Researcher: The target is a DUF1883 domain-containing protein from Staphylococcaceae.

Target sequence: MVAKIPTFESNGSLTVEVKLDNASNVILVNKINYRKYLKGQRFSYYGGYFDRNPAVITINESGIFYLIVDSSSYSFRYF

Starting nanobody, numbered sequentially along the chain: QVQLQESGGGLVQAGDSLRLSCAASGRKFGIIVMGWFRQAPGKEREFVAASSLLSYVADSVKGRFTISRNNAKNTVYLQMNSLKPEDTAVYYCVAEGPGPGRSDGWTQPEEYWGQGTQVTVSS

This is the structural model for those sequences.
């Protein structure tokens, strides 16, 4: 079953700031790469493994983006 | 750094079942893709199954193989039923996970491989 995750629409510029309770993977993927991730195929992403707060990711393209964080305790904001 | 250790391989008869296990150590695995590839003698490695948010298996093993994952134990399992001689191969555990965090730019996951476990299916 696919869990609901935060999604964002970018009009060409999107910054997501994530505050973590502990070191975690924080990635943003577009729709095509989200499907690749679900199928275990090689995918591309923004972000990565962060061990310091905040994790800040800037996207310079339009589209729908999915935030995947492997911690149950985090907060985020976006611009 | 991620390290992978497979277990559960062996010699079985056609029609038998086997369960492979792969334990991962190193870092947290919440969103890391874990899966299995196999390589028969003289053939290229081929995808078998992957576990991310969903489970996905190759068409060639659909209905016979099932992948599952226990995140608390950082372990992925491959249940192989109705084994056939053509399933004979070295089975490799593979994990793909994000590298160090970056503020911008597309990148691709780091890839980690186990040493492999032999599965032999006699007719």
């Amino acid at each position: 079953m696919v869990a609901k995750i935060p999604t964002f629409e970018s009009n060409g510029s999107l910054t997501v700031e994530v505050k973590l309770d502990n070191a975690s993977n924080v990635i943003l993927v577009n729709k095509i790469n989200y499907r690749k991730y679900l199928k275990g195929q090689r995918f591309s992403y923004y972000g990565g493994y962060f061990d310091r707060n905040p994790a800040v990711i800037t996207i310079n393209e339009s589209g729908i983006f999915y935030l995947i964080v492997d911690s149950s305790s985090y907060s985020f904001r976006y611009f | 750094q991620v390290q992978l250790q497979e277990s559960g391989g062996g010699l079985v008869q056609a029609g038998d079942s086997l369960r492979l296990s792969c334990a991962a150590s190193g870092r947290k695995f919440g969103i890391i893709v874990m899966g299995w590839f196999r390589q028969a003698p003289g053939k290229e490695r081929e995808f078998v199954a992957a576990s991310s948010l969903l489970s996905y298996v190759a068409d060639s093993v659909k209905g016979r193989f099932t992948i599952s994952r226990n995140n608390a134990k950082n372990t992925v399992y491959l249940q192989m039923n109705s084994l056939k001689p053509e399933d004979t191969a070295v089975y490799y555990c593979v994990a793909e996970g994000p590298g160090p965090g970056r503020s911008d730019g597309w990148t691709q996951p780091e890839e980690y491989w186990g040493q492999g476990t032999q599965v032999t299916v006699s007719s």

Modeller: All structures and outcomes here come from computational predictions of the interface, not from measurements.

Researcher: For the binder's Gly101→Arg variant, which way does binding move?

Modeller: Sharply downward, in the prediction. Gly101, in CDR3, makes a backbone-to-backbone hydrogen bond with target Tyr49, whereas the variant has no reliable placement on the target. Such close backbone pairing may leave little room for a side chain.

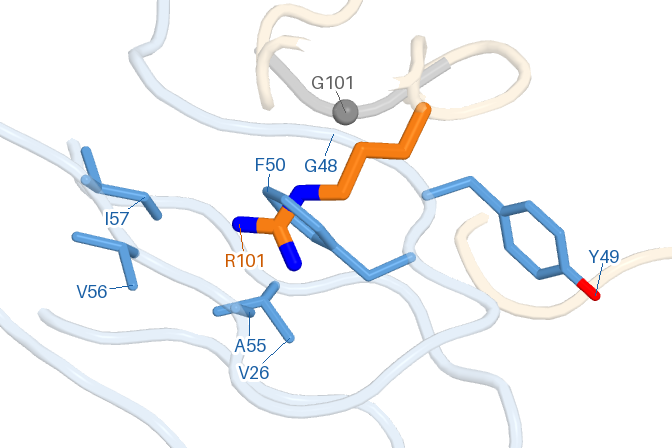
Gly101→Arg overlaid on the earlier pose near Tyr49 and Phe50, with the old side chain gray, the new one orange and target residues blue. In every panel, a dashed line is a polar contact in that particular model; the discussion ignores those that don't recur across predictions.

Researcher: What's the likely effect of Gln108→Ile with Pro109→Tyr?

Modeller: Likely a large loss in binding. In CDR3, Gln108 hydrogen-bonds to target Arg42, and Pro109 rests against target Phe43 and Tyr45. The variant cannot be positioned with confidence. Removing a polar group or proline's rigidity could each be responsible.

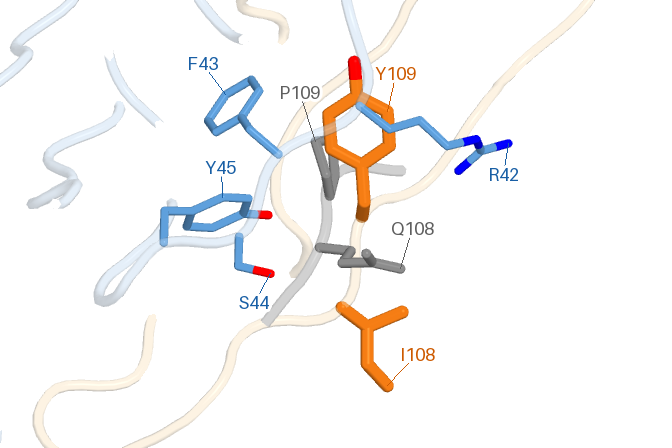
Gln108→Ile and Pro109→Tyr beside target Arg42, Phe43 and Tyr45.

Researcher: Does Leu54→Glu with Gly101→Leu bind more tightly than the incumbent?

Modeller: No, predicted binding is far weaker, with no dependable arrangement of the complex. Leu54 in CDR2 contacts target Val2 and Leu38, nonpolar company for a charged glutamate. But Gly101 also changes, so the blame cannot be assigned.

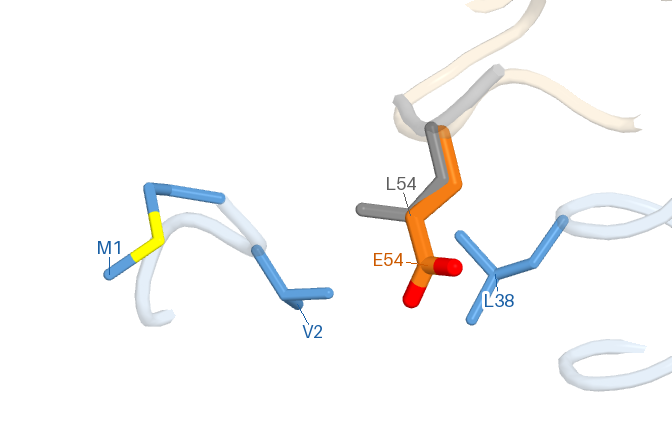
Leu54→Glu overlaid on the earlier pose near target Val2 and Leu38.

Researcher: Do Gly30→Ala and Gly101→Asp together make the binder less effective?

Modeller: Yes, much less effective in the model, and its position becomes uncertain. Gly30 in CDR1 only grazes target Asp70. I suspect Gly101 more, given its backbone bond to target Tyr49 and the earlier results, though this pair cannot establish that.

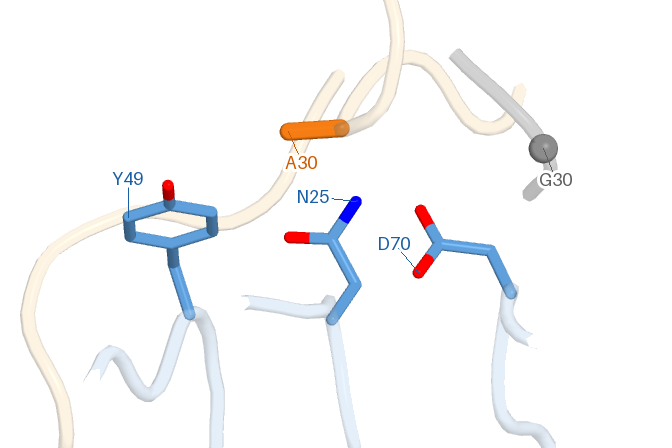
Gly30→Ala overlaid on the earlier pose near target Asn25, Tyr49 and Asp70.

Researcher: Would Pro98→His disrupt binding?

Modeller: Yes, predicted binding suffers. Pro98 in CDR3 nestles among target Asn25, Ile27, Tyr45 and Gly48. Histidine yields no trustworthy pose, perhaps because its flat, polar ring suits this largely nonpolar spot poorly.

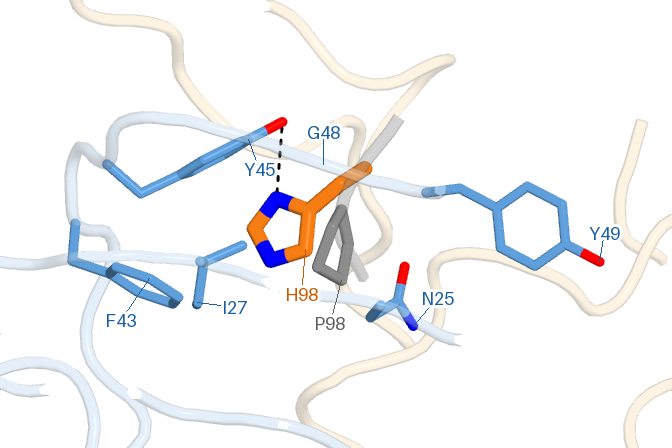
Pro98→His among target Asn25, Ile27, Tyr45 and Gly48.

Researcher: Does Thr107→Trp reduce affinity?

Modeller: Yes, it greatly reduces predicted affinity. Thr107 in CDR3 lies against target Tyr45, and their backbones share a hydrogen bond. The variant finds no convincing placement; tryptophan may be too bulky for that close approach.

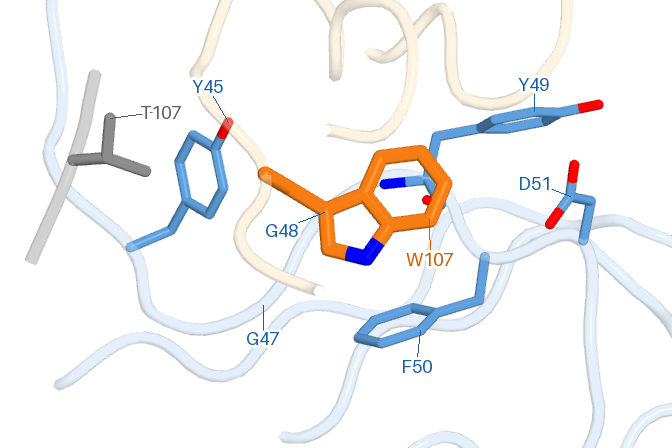
Thr107→Trp overlaid on the earlier pose near target Tyr45 and Gly47.

Researcher: In which direction does Glu96→Leu shift binding?

Modeller: Upward: predicted binding improves greatly, and this becomes the incumbent. Glu96 in CDR3 forms a salt bridge with target Arg42, while leucine leans on target Phe43 instead. Binder Trp106 also loses contact with target Val29. Burying a carboxylate costs favorable interactions with water, so a nonpolar side chain beside Phe43 may be worth more than the salt bridge.

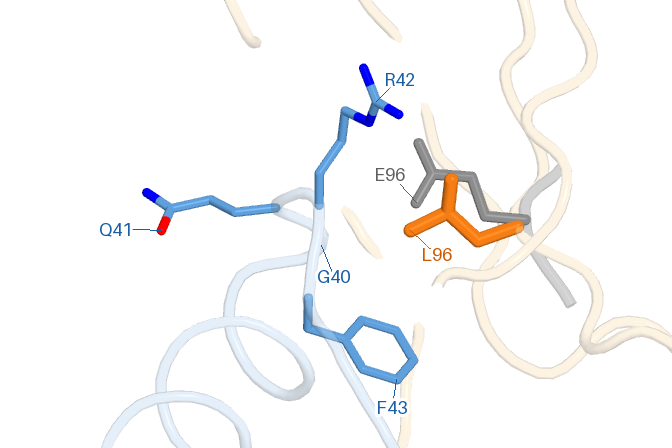
Glu96→Leu beside target Arg42 and Phe43.

Researcher: What should we expect from Leu54→Val?

Modeller: Likely no real change in binding, so the incumbent stays. The shorter valine keeps the contact with target Leu38 but no longer reaches Val2, which suggests that the Val2 contact contributes little.

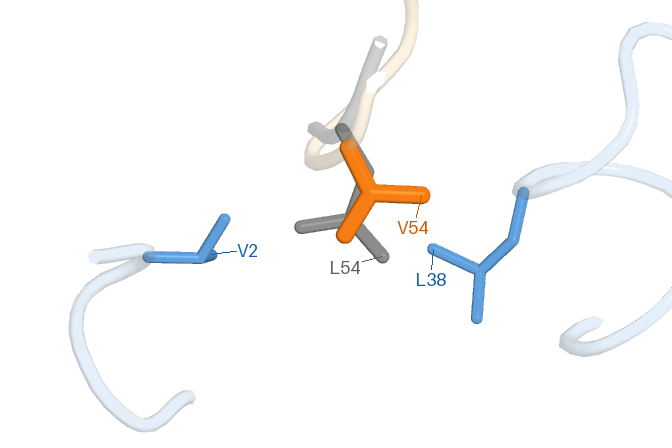
Leu54→Val beside target Val2 and Leu38.

Researcher: Does Ser103→Asp with Asp104→Trp give tighter binding than the incumbent?

Modeller: No, modelled binding is weaker. In CDR3, position 103 keeps its backbone bond to target Thr58, and tryptophan, like Asp104, only skims target Tyr46 and Thr58. Binder Leu96 even gains contact with target Gly40, and binder Gly101 a hydrogen bond to target Arg52. These contacts don't explain the loss.

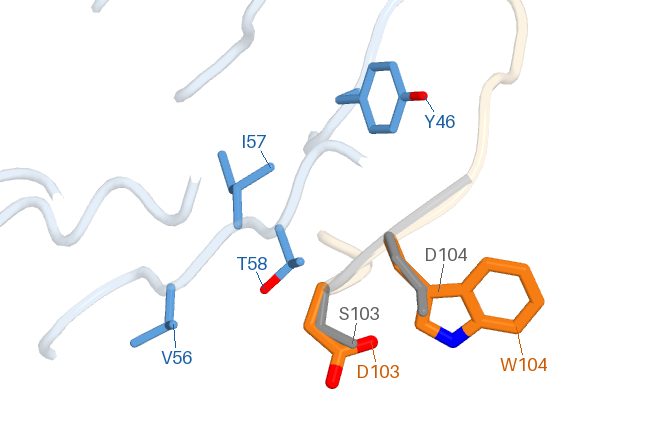
Ser103→Asp and Asp104→Trp near target Tyr46 and Thr58.

Researcher: Does Gly101→Tyr render the binder less effective?

Modeller: Yes, far less effective, by the prediction. Tyrosine merely brushes target Gly47, and both position 101 and binder Gly99 lose their backbone bonds to target Tyr49. Binder Pro98 also leaves target Asn25 and Tyr45, although Leu96 picks up target Gly40. A side chain here seems to pry the loop away, consistent with the arginine, leucine and aspartate variants.

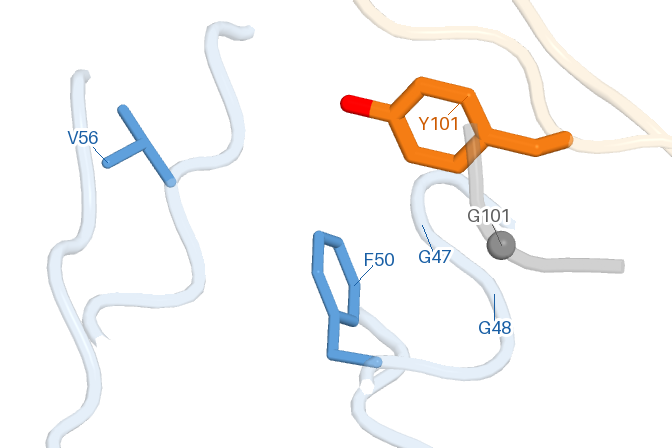
Gly101→Tyr near target Gly47 and Phe50, with the old binder overlaid on the new pose.

Researcher: Would Leu54→Trp with Pro98→Gly disrupt binding?

Modeller: Yes, computed binding declines. Tryptophan adds target Ala3 and Ile5 to leucine's partners, Val2 and Leu38. Glycine, however, gives up proline's snug fit and only just reaches target Asn25 and Tyr45. Binder Ile32 and Leu96 gain contacts with target Tyr45 and Gly40, respectively. Emptying the site at 98 may outweigh those gains, but neither replacement is isolated.

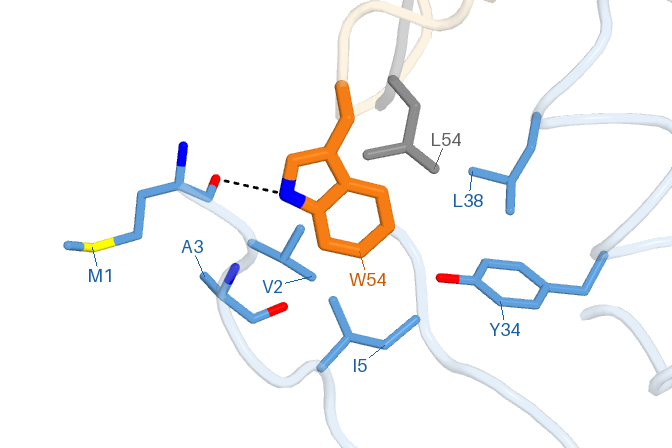
Leu54→Trp near target Val2, Ala3, Ile5 and Leu38.

Researcher: Does Leu96→Ile with Trp106→Tyr lower affinity?

Modeller: Yes, predicted affinity drops steeply. Isoleucine keeps target Phe43 and adds Gly40. In CDR3, tyrosine retains tryptophan's contacts with target Ser44, Tyr45 and Tyr46, loses Glu61 and Phe65, and hydrogen-bonds to Asn30 and Asn33. Further away, binder Ser52 loses its hold on target Leu38, while binder Phe37 meets target Gly40. The binder may sit differently overall, through either replacement or both.

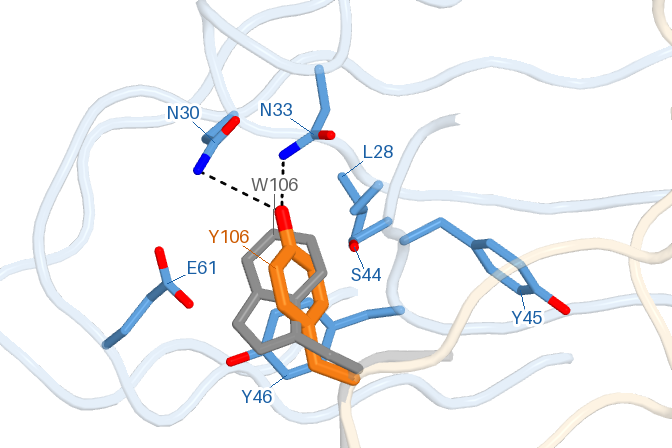
Trp106→Tyr among target Asn30, Asn33, Tyr45, Tyr46 and Glu61.

Researcher: For Phe29→Leu with Pro98→Leu, which way does binding go?

Modeller: Upward: predicted binding improves, making this the incumbent, with Leu96 retained. In CDR1, Leu29 keeps phenylalanine's contact with target Tyr49 and adds Ala23. Leu98 meets the same target residues as proline: Asn25, Ile27, Tyr45 and Gly48. Binder Ile31 and Gln108 gain hydrogen bonds to target Asn25 and Ser44, respectively, and binder Pro100 settles against Tyr49. Flexible, nonpolar leucines may fit these surfaces better, though the credit belongs to the pair.

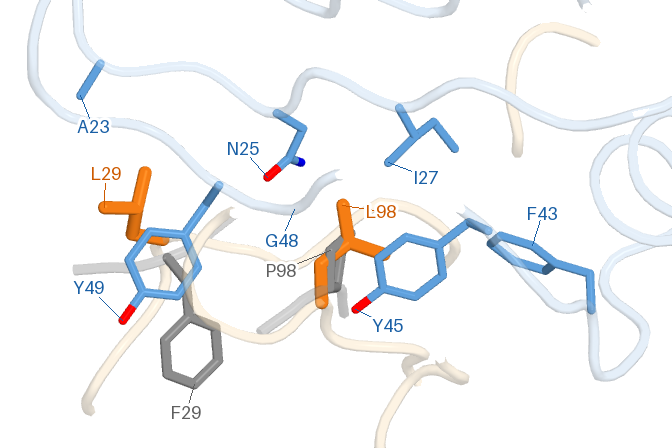
Phe29→Leu and Pro98→Leu near target Ala23, Ile27, Tyr45 and Tyr49.

Researcher: What's the likely effect of Asp104→Tyr?

Modeller: Likely no real change in binding, and it is not kept. Both side chains make only glancing contact with target Tyr46 and Thr58, so the ring seems to find little to grip. Binder Leu53 loses target Ala3 without evident cost.

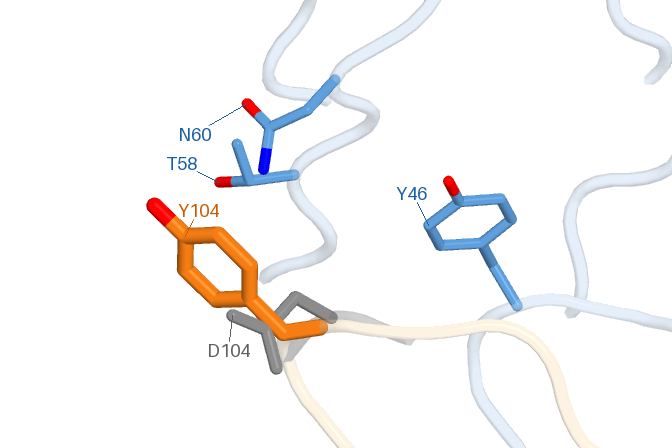
Asp104→Tyr near target Tyr46 and Thr58.

Researcher: Does the Gly105→Ser variant bind more tightly than the incumbent?

Modeller: No, predicted binding is essentially unchanged, so the incumbent stands. Either residue at this CDR3 position stays at the fringe of target Tyr45 and Tyr46. Binder Ser103 gains contact with target Ile57 and Thr58, and binder Leu53 trades target Ala3 for Val2. This glycine apparently has room for a small side chain.

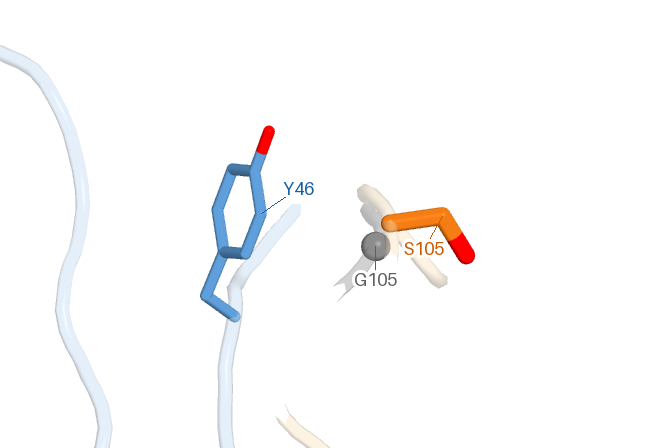
Gly105→Ser beside target Tyr46.

Researcher: Does Leu53→Val leave the binder less effective?

Modeller: Yes, it is expected to be less effective. Valine keeps this CDR2 position's contact and backbone hydrogen bond with target Tyr37, but exchanges Ala3 and Leu38 for Ile5. Binder Ser52 loses its hydrogen bonds to the backbone of target Tyr37 and Leu38, and binder Leu29 leaves target Ala23. New contacts from binder Ile32, Val33 and Phe47 don't compensate. Leucine's reach may help seat CDR2 against this target helix.

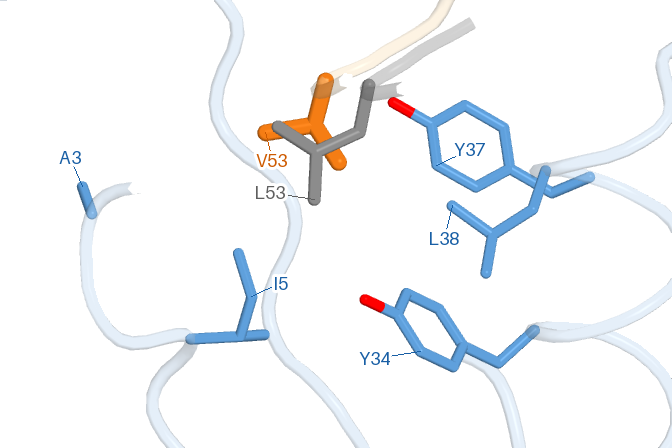
Leu53→Val near target Ala3, Ile5, Tyr37 and Leu38.

Researcher: Would Trp106→Phe disrupt binding?

Modeller: No, modelled binding looks undisturbed, and the incumbent remains. Phenylalanine still lies against target Ser44, Tyr45 and Tyr46, but loses Asn30, Phe65 and the Glu61 hydrogen bond. Binder Arg102 and Gln108 also lose hydrogen bonds to target Gly47 and Ser44, respectively. Tryptophan's extra reach appears dispensable, so its loss alone probably doesn't explain the earlier tyrosine-containing variant.

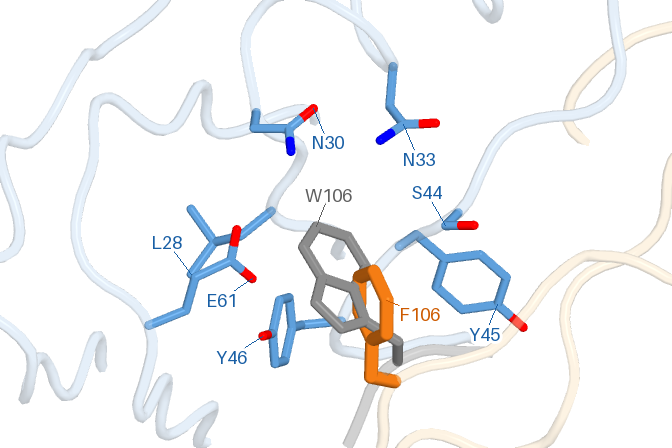
Trp106→Phe among target Ser44, Tyr45, Tyr46 and Glu61.

Researcher: Does Gly30→Gln with Ala50→Asp reduce affinity?

Modeller: Yes, computed affinity falls a long way. Gln30 makes firmer contact with target Tyr49 than glycine does. Ala50, in CDR2, lightly touches target Lys39 and Gly40, while aspartate has no stable partner. Binder Leu29 loses target Ala23, and binder Ile32 loses target Ile27 and Tyr37. CDR1 may be displaced, or the new charge poorly accommodated; the pair leaves both possible.

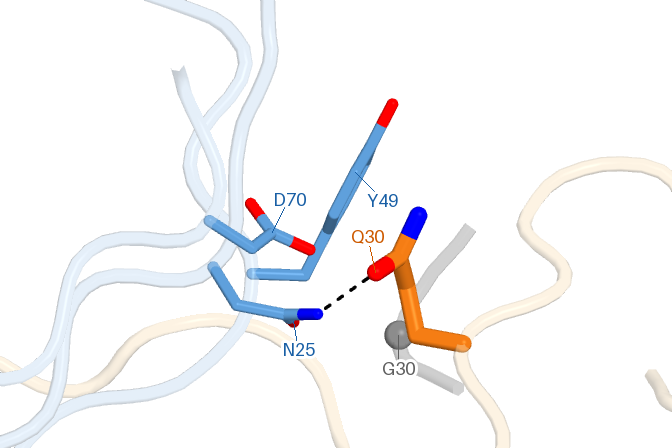
Gly30→Gln near target Asn25, Tyr49 and Asp70.

Researcher: For Arg102→Gly with Trp106→Thr, what is the direction of any change in binding?

Modeller: The prediction shows no real shift, so the incumbent stays. Position 102 loses its backbone bond to target Gly47 and just grazes Phe50, while threonine retains only target Tyr45 and Tyr46. Binder Ser103 loses its bond to target Thr58, binder Gln108 leaves target Ser44, and binder Glu111 gains contact with target Arg42. The contacts don't explain why so many losses are tolerated, but neither large side chain seems essential.

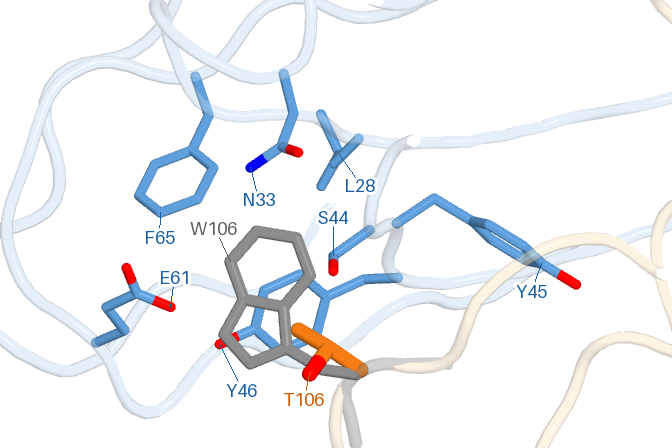
Trp106→Thr near target Ser44, Tyr45, Tyr46 and Phe65.

Researcher: Which design comes out best overall?

Modeller: The one carrying Glu96→Leu, Phe29→Leu and Pro98→Leu. It is predicted to bind far better than the starting nanobody, with a confidently modelled interface.

Final sequence: QVQLQESGGGLVQAGDSLRLSCAASGRKLGIIVMGWFRQAPGKEREFVAASSLLSYVADSVKGRFTISRNNAKNTVYLQMNSLKPEDTAVYYCVALGLGPGRSDGWTQPEEYWGQGTQVTVSS

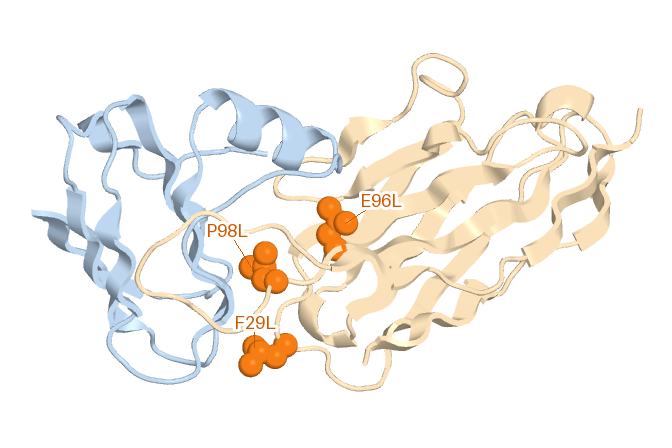
The final complex, with the target pale blue, the binder pale orange and side chains that differ from the start as orange spheres.

Researcher: What does this target want from a binder?

Modeller: The predictions favor a CDR3 whose backbone lies close along target Tyr45 to Tyr49, with Gly99, Gly101 and Thr107 supplying hydrogen bonds. Around it they favor moderately sized nonpolar side chains: Leu96 against target Phe43, even at the cost of a salt bridge, and, as a pair, Leu98 by target Ile27 and Tyr45 with Leu29 by target Ala23 and Tyr49. In CDR2, they favor Leu53 against target Tyr37 and Leu38, supported by Ser52's hydrogen bonds.

There is latitude for valine at binder position 54, tyrosine at 104, serine at 105 and phenylalanine at 106, though none brings a predicted gain. The predictions argue against replacing Gly101, putting tryptophan at 107 or histidine at 98, and shortening Leu53 to valine. Changes at Gly30, Ala50, Gln108 and Pro109 deserve caution too, although they fare badly only in combinations that leave the cause unresolved.